Substitutions in a minibinder against a Bacteroidota hydrogenase maturation protease

The target is a hydrogenase maturation protease from Bacteroidota, or possibly one domain of it: MKKEGKYKTIVFGIGNTGRQDDGLGWLFLDFLKTQNPHMDLEYRYQLQIEDAELILNYETVIFIDATKEDTGDGFYFKTCKPSEAYSFSTHALKPETILHLTNTLYYYNPKAFILGIQGYQWELEIGISKKAKININKAKDYFKKNVIVDCILTN

The starting design is a 63-residue minibinder: MSEKERKLAELFMIEKMFKDRIIEVSEALGGHSDSEKRKNYDRFLSLLYLLLFNLQEKIKELQ

Backbone model:
């Protein structure tokens, strides 16, 4: 369903809180709700093809997800570019694929970023690992200082 | 393969992705008795059919 955007930035929190550290994206959005970030917030188990249409309403798109990869600092924040990486299923759409669909179908190319937060435990259980808690707290501090401030200053 | 043929192949792949999504949403709708969730799924289905139709029109124009 198409949603009228209040703000120029949309943030997707991706994951599953029922699988320990896979809930980091959603937990990050819960934090953002307390911060009045001037951003529209969308929770996703996974990205969906209709999200390629939703982002037409936004100048900036941020994807937040858990990562299993070693980040060094516990998280990363980087530019997200469209990619023609093909998927045989709509169940595993990457942020880069969503951006490609938006460009291909609608000739639109917003500014986009990925925040990856390193996780460690993935069992069918509620609650994030101690290490993941440290990492999400680092990511929260970074995002407040660098992303929320920029969003307020450029709006 | 020509640029036109390559673009058509990509659009057909995207068309399949929309069709698969419609099936997925339709199956989820059949499992819900909650009238509010059912209304939300009906709205999603309508959006997906509109997006699929628009894509199919683009395919026709390119053919």
């Amino acid at each position: 369903m198409k949603k009228e955007g209040k703000y120029k930035t949309i943030v997707f929190g991706i994951g599953n809180t029922g699988r320990q550290d896979d809930g980091l994206g959603w937990l990050f959005l819960d934090f953002l709700k307390t911060q009045n970030p001037h951003m529209d917030l969308e929770y996703r188990y996974q990205l969906q093809i209709e999200d390629a249409e939703l982002i037409l309403n936004y100048e900036t798109v941020i994807f937040i997800d858990a990562t299993k990869e070693d980040t060094g600092d516990g998280f990363y924040f980087k530019t997200c570019k469209p990619s023609e990486a093909y998927s045989f299923s709509t169940h595993a759409l990457k942020p880069e694929t969503i951006l490609h669909l938006t460009n291909t179908l609608y000739y639109y190319n917003p500014k986009a970023f990925i925040l990856g937060i390193q996780g460690y435990q993935w069992e069918l259980e509620i609650g994030i690992s101690k290490k993941a808690k440290i990492n999400i707290n680092k990511a929260k501090d970074y995002f407040k200082k660098n992303v929320i401030v920029d969003c307020i200053l450029t709006n | 393969m020509s640029e036109k043929e390559r673009k058509l192949a990509e659009l057909f792949m995207i068309e399949k992705m929309f069709k698969d999504r419609i099936i997925e949403v339709s199956e989820a709708l059949g499992g819900h008795s909650d009238s509010e969730k059912r209304k939300n799924y009906d709205r999603f289905l309508s959006l997906l059919y509109l997006l699929l139709f628009n894509l199919q029109e683009k395919i026709k124009e390119l053919q």

The site combines hydrophobic target residues, including Ile49, Leu101 and Leu105, with the acidic Glu50 and Glu53. The binder faces it with two helices. Every structure and binding outcome here comes from computation, and none from experiment. Each mutant is built on the running best, initially the starting design, and compared with it.

Q: Which direction does binding move with Arg43Val?

A: Nowhere; predicted binding stays about flat. Binder Arg43, in the second helix, has no steady partner on the target, and valine only grazes target Met1. Little changes at the interface, and the starting design remains the running best.

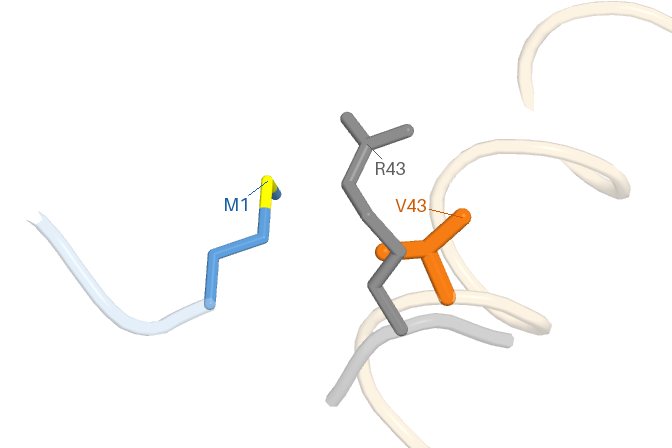
Arg43Val near target Met1, with the old side chain in gray, the new one in orange and target residues in blue. Each close-up shows one of several predicted models, with close polar atoms joined by dashes; the description keeps to bonds found in a majority of the models.

Q: Would you expect Leu50Asn to help this binder engage the target?

A: Yes, it is predicted to help greatly. Binder Leu50, in the second helix, makes no lasting contact, whereas asparagine rests against target Glu53 and hydrogen bonds to it. An amide can donate a hydrogen bond to a carboxylate and leucine cannot, which probably explains the gain. Among other shifts, binder Arg43 forms a salt bridge with target Glu42 while nearing the like charge of target Arg44, and binder Ile14 and Lys58 each lose a contact with target Leu105. Leu50Asn is carried forward.

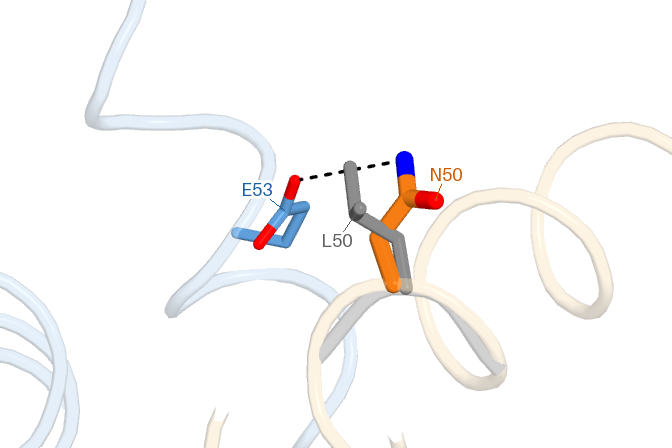
Leu50Asn beside target Glu53, with the old binder laid onto the new pose.

Q: Would you expect Asn54Val/Leu55Ala to destabilise the binder–target complex?

A: No, the complex is predicted to be stabilised. Binder Asn54 touches and hydrogen bonds to target Tyr106; valine gives up the bond but lies against both target Leu105 and Tyr106. Next door, shortening binder Leu55 to alanine leaves only a faint contact with target Leu105. Valine may suit this hydrophobic patch better, though neither substitution is tested alone. Both join the running best.

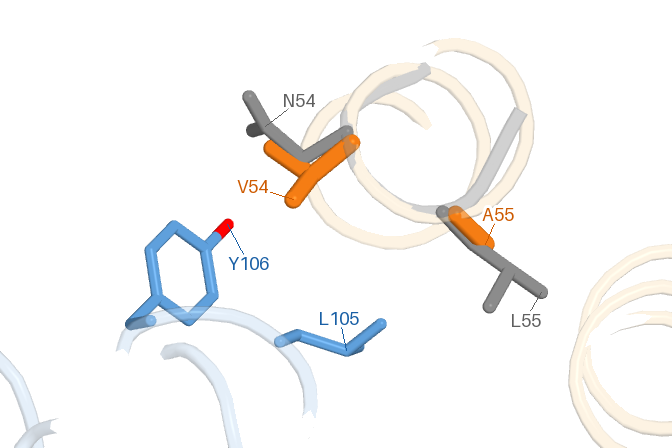
Asn54Val/Leu55Ala with target Leu105 and Tyr106.

Q: Which way does binding move with Glu10Met/Asn50Tyr?

A: Sharply downward, in the prediction. In the running best, binder Glu10 in the first helix hydrogen bonds to target Tyr86 and His100, and binder Asn50 to target Glu53. The mutant cannot be placed reliably, so its contacts are unknown. Methionine lacks the carboxylate, and tyrosine may be too long to stand in for asparagine, so either could be responsible. Neither is kept.

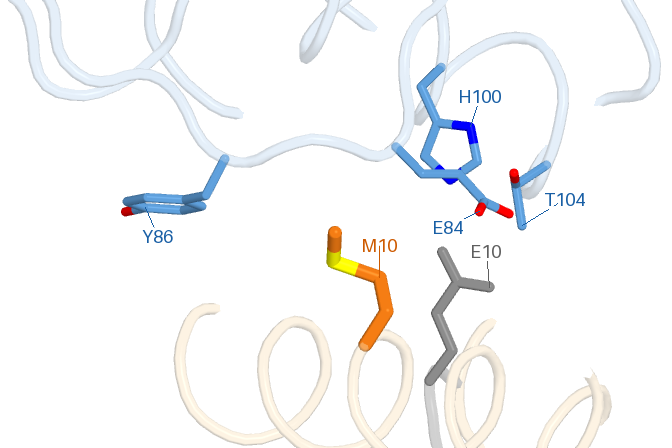
Glu10Met among target Glu84, Tyr86, His100 and Thr104.

Q: Should Leu48Ala/Leu51Val help the binder engage the target?

A: No, it is expected to hinder engagement severely. Binder Leu48 sits against target Ile49 and Glu50, while alanine scarcely reaches the latter. Binder Leu51 covers target Glu50, Ala52 and Glu53, of which valine retains only Glu53. Shortening both leucines probably hollows out the middle of the second helix's binding face. The running best stands.

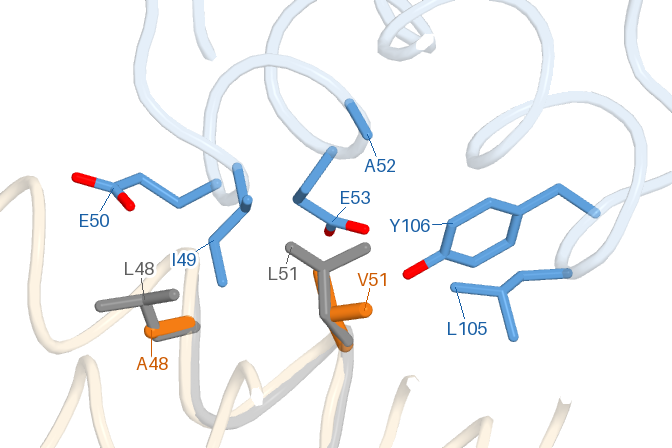
Leu48Ala/Leu51Val with target Ile49, Glu50, Ala52 and Glu53.

Q: Would you expect Phe18Asn/Leu48Tyr to destabilise the complex?

A: Yes, strong destabilisation is predicted. Binder Phe18, in the first helix, contacts target Ile49 and Leu105, and binder Leu48 meets that same Ile49 from the second. No trustworthy arrangement emerges for the mutant. A polar amide may fit this hydrophobic spot poorly, or tyrosine may crowd it, but their effects cannot be separated. Both are dropped.

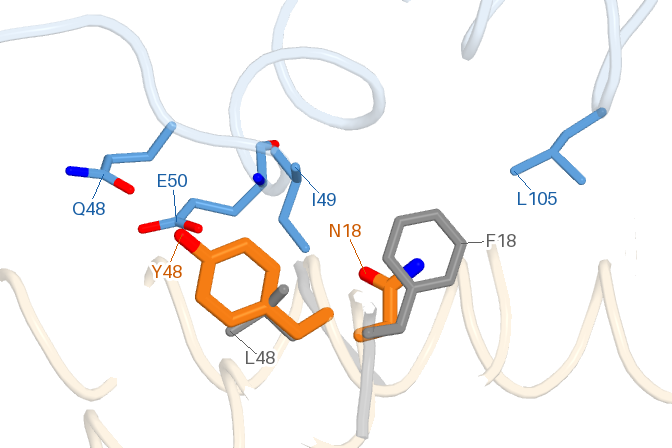
Phe18Asn/Leu48Tyr laid onto the earlier design's pose, with target Gln48, Ile49, Glu50 and Leu105.

Q: In which direction does Leu11Glu/Ala55Ile move binding?

A: Predicted binding falls a long way. Binder Leu11 only brushes target Thr104 and Leu105, and binder Ala55 only brushes that Leu105. Such light contacts do not explain so large a fall, and the mutant's placement is uncertain. A charge beside a hydrophobic patch, or disturbed packing within the binder, might contribute. The running best is unchanged.

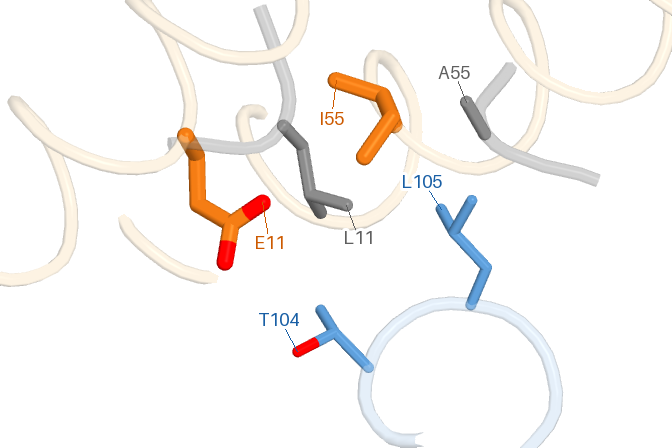
Leu11Glu/Ala55Ile near target Thr104 and Leu105.

Q: Would you expect Arg21Met/Leu51Glu to help engagement?

A: No, it is predicted to hinder it greatly. Binder Arg21, in the first helix, lies along target Gln48 and Ile49 and forms a salt bridge with target Glu50. Binder Leu51 touches both target Glu50 and Glu53. The mutant has no dependable modelled position, but removing a positive charge and adding a negative one beside these acids plausibly turns attraction into repulsion. The pair is discarded.

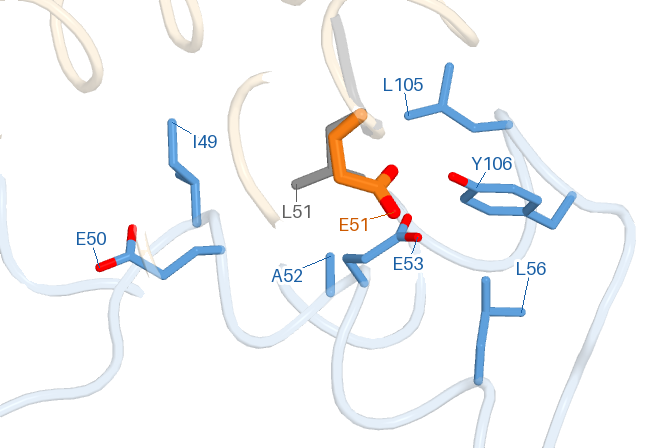
Leu51Glu laid onto the earlier design's pose, with target residues including Ile49, Glu50, Ala52 and Glu53.

Q: Is Met17Phe/Arg21His likely to destabilise the complex?

A: Yes, the complex is computed to be far less stable. Binder Met17 and Arg21 both lean on target Ile49, and the arginine also pairs with target Glu50. Where the mutant would sit is unclear. Histidine is shorter and mostly uncharged, so it probably cannot keep the salt bridge, while a rigid phenyl ring may not fit where flexible methionine does. Neither is carried forward.

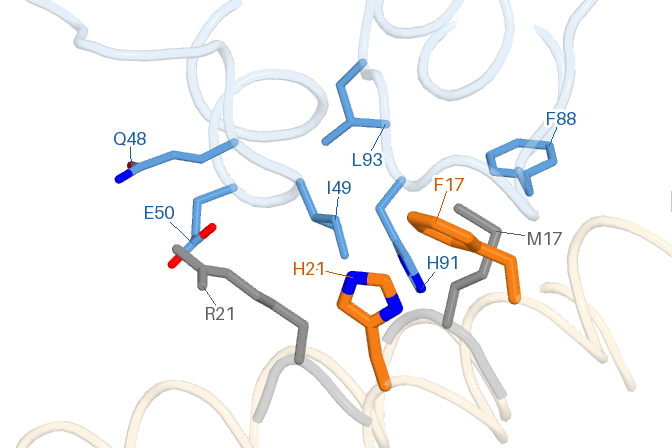
Met17Phe/Arg21His with target Gln48, Ile49, Glu50, Phe88, His91 and Leu93.

Q: Which direction does binding move with Phe44Ser?

A: Upward, by the prediction. Binder Phe44, in the second helix, presses its ring against target Glu50. Serine stays in contact and adds a hydrogen bond, although binder Arg21 loses touch with target Gln48. A small hydroxyl donor appears to suit the carboxylate better than a large nonpolar ring. This mutant becomes the running best.

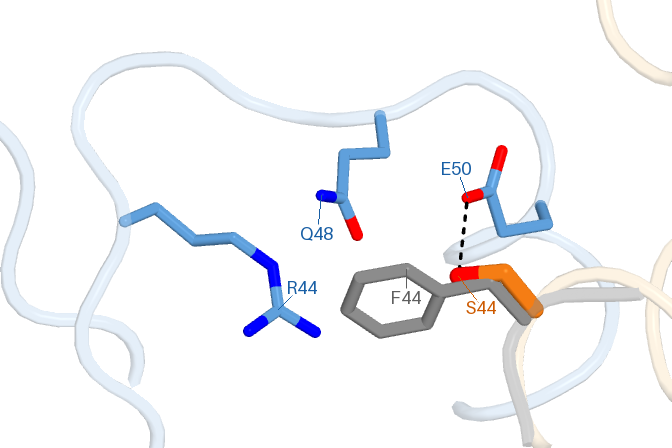
Phe44Ser with target Arg44, Gln48 and Glu50.

Q: Would you expect Phe18Ile/His32Glu to help the binder engage the target?

A: Yes, it is expected to help. At binder position 18, isoleucine keeps phenylalanine's contact with target Ile49 but not that with target Leu105. Binder Leu51 trades target Ala52 for Ile49, and binder Arg21 regains target Gln48. Binder position 32, in a loop, has no steady contact as either residue. A closer fit around target Ile49 is plausible, but an indirect effect of the loop cannot be excluded. Both substitutions are kept.

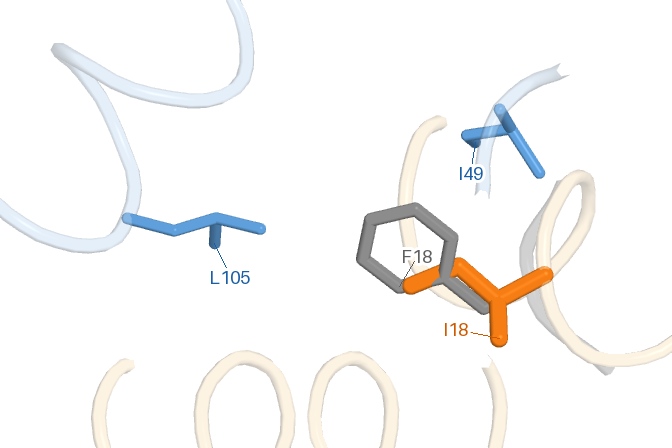
Phe18Ile with target Ile49 and Leu105.

Q: Would you expect Lys58Gly to destabilise the complex?

A: No, predicted stability stays about the same. Binder Lys58, late in the second helix, rests on target Leu105, and glycine loses that contact. Binder Ile14 picks up the same leucine, which may compensate, or the lysine may simply contribute little. The running best keeps Lys58.

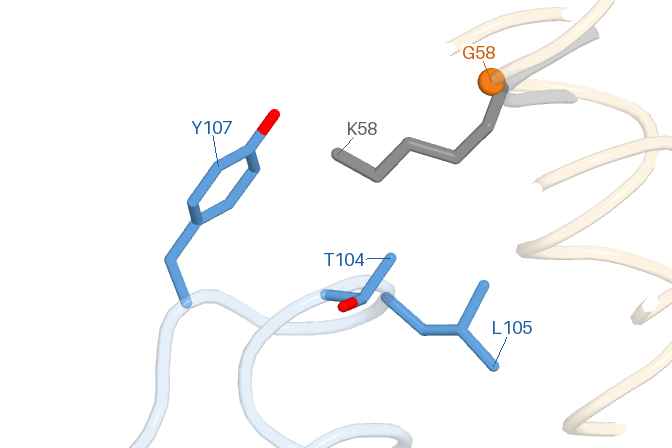
Lys58Gly near target Thr104, Leu105 and Tyr107.

Q: Which way does binding move with Arg21Met alone?

A: Downward, as modelled. Methionine preserves the contact with target Ile49 and reaches target Thr90, but loses arginine's contacts with target Gln48 and Glu50, including the salt bridge. This suggests that a long nonpolar chain does only part of the job and that the charge matters. Binder Arg21 stays.

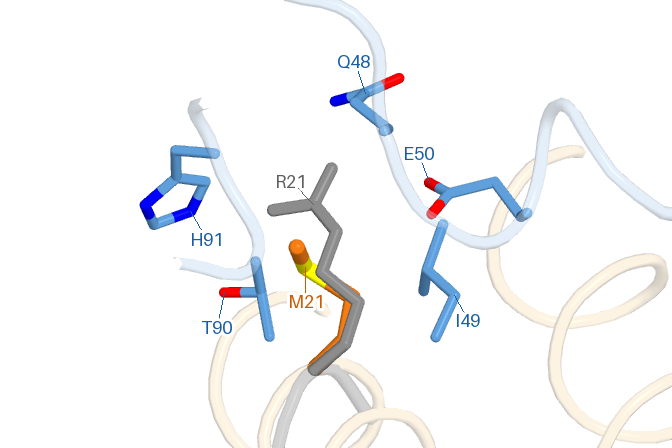
Arg21Met with target Gln48, Ile49, Glu50, Thr90 and His91.

Q: Should Ser44Ala/Leu47Ile help engagement?

A: No, it is predicted to hinder it. Without the hydroxyl, binder position 44 loses its hydrogen bond to target Glu50 and hardly touches it. One turn along, isoleucine keeps binder Leu47's contacts with target Glu50 and Glu53 but misses target Leu54. The salt bridge from binder Arg43 to target Glu42 also goes. The result fits a useful role for the serine, although either substitution could bear the cost. Neither is kept.

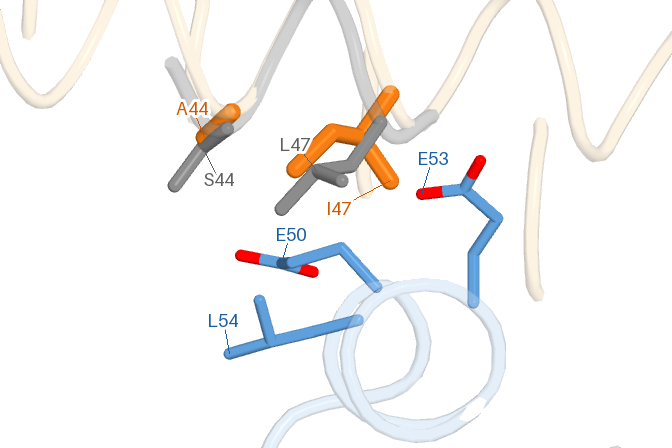
Ser44Ala/Leu47Ile with target Glu50, Glu53 and Leu54.

Q: Would you expect Arg21Asp to destabilise the binder–target complex?

A: Yes, the modelled complex is less stable. Aspartate still touches target Ile49, but places a negative charge near target Glu50, where arginine forms a salt bridge. Together with the methionine mutant, this points to a preference for positive charge at binder position 21. The running best is retained.

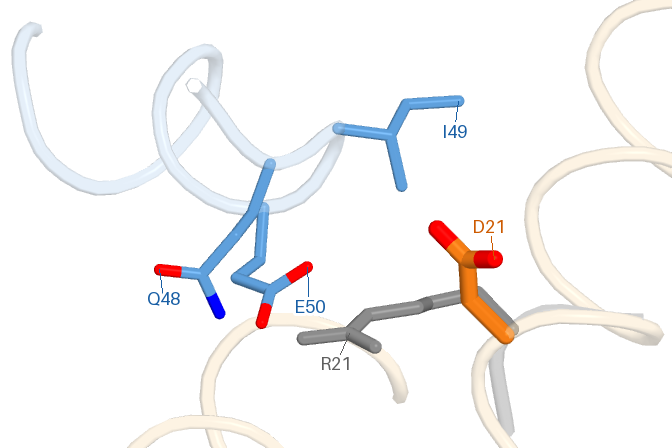
Arg21Asp with target Gln48, Ile49 and Glu50.

Q: Which direction does binding move with Asn50Asp/Leu51Val?

A: Predicted binding moves downward. Aspartate has nearly the shape of binder Asn50 and still meets target Glu53, but a like charge replaces the hydrogen bond. Valine gives up binder Leu51's contacts with target Ile49, Glu50 and Glu53 and touches target Tyr106 instead. Repulsion and lost packing may both contribute, and the pair is set aside.

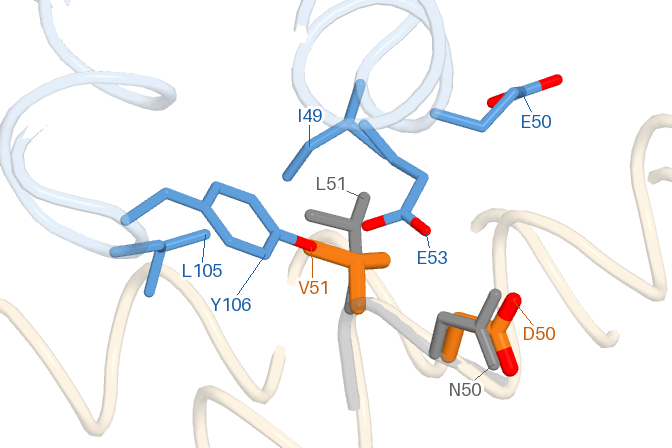
Asn50Asp/Leu51Val with target Ile49, Glu50, Glu53, Leu105 and Tyr106.

The best design overall carries Phe18Ile/His32Glu/Phe44Ser/Leu50Asn/Asn54Val/Leu55Ala. It is predicted to bind far better than the starting design, and its interface is modelled with confidence.

Its sequence is: MSEKERKLAELFMIEKMIKDRIIEVSEALGGESDSEKRKNYDRSLSLLYNLLFVAQEKIKELQ

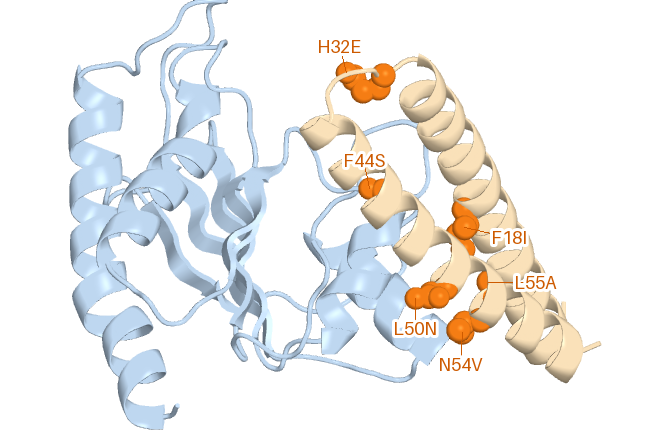
The whole final complex, with the target in pale blue, the binder in pale orange and side chains that differ from the start as orange spheres.

Against this target, the predictions favor a binder that gives target Glu50 and Glu53 complementary partners. The clearest evidence, from single substitutions, supports a long positive side chain at binder position 21 and small hydrogen bond donors at 44 and 50: arginine and serine for target Glu50, and asparagine for target Glu53.

Around these, the predictions favor medium-sized hydrophobic side chains, although this evidence comes from paired substitutions. Binder Met17, Ile18 and Leu51 gather on target Ile49, binder Leu47 and Leu48 lie against target Glu50, and binder Val54 covers target Leu105 and Tyr106. Binder Glu10, which hydrogen bonds to target His100, may also be worth keeping. Binder positions 43 and 58 look tolerant in the backgrounds tested. The changes to avoid, on these predictions, are placing acids opposite the target's glutamates, removing those glutamates' partners, and shortening the binder's central leucines.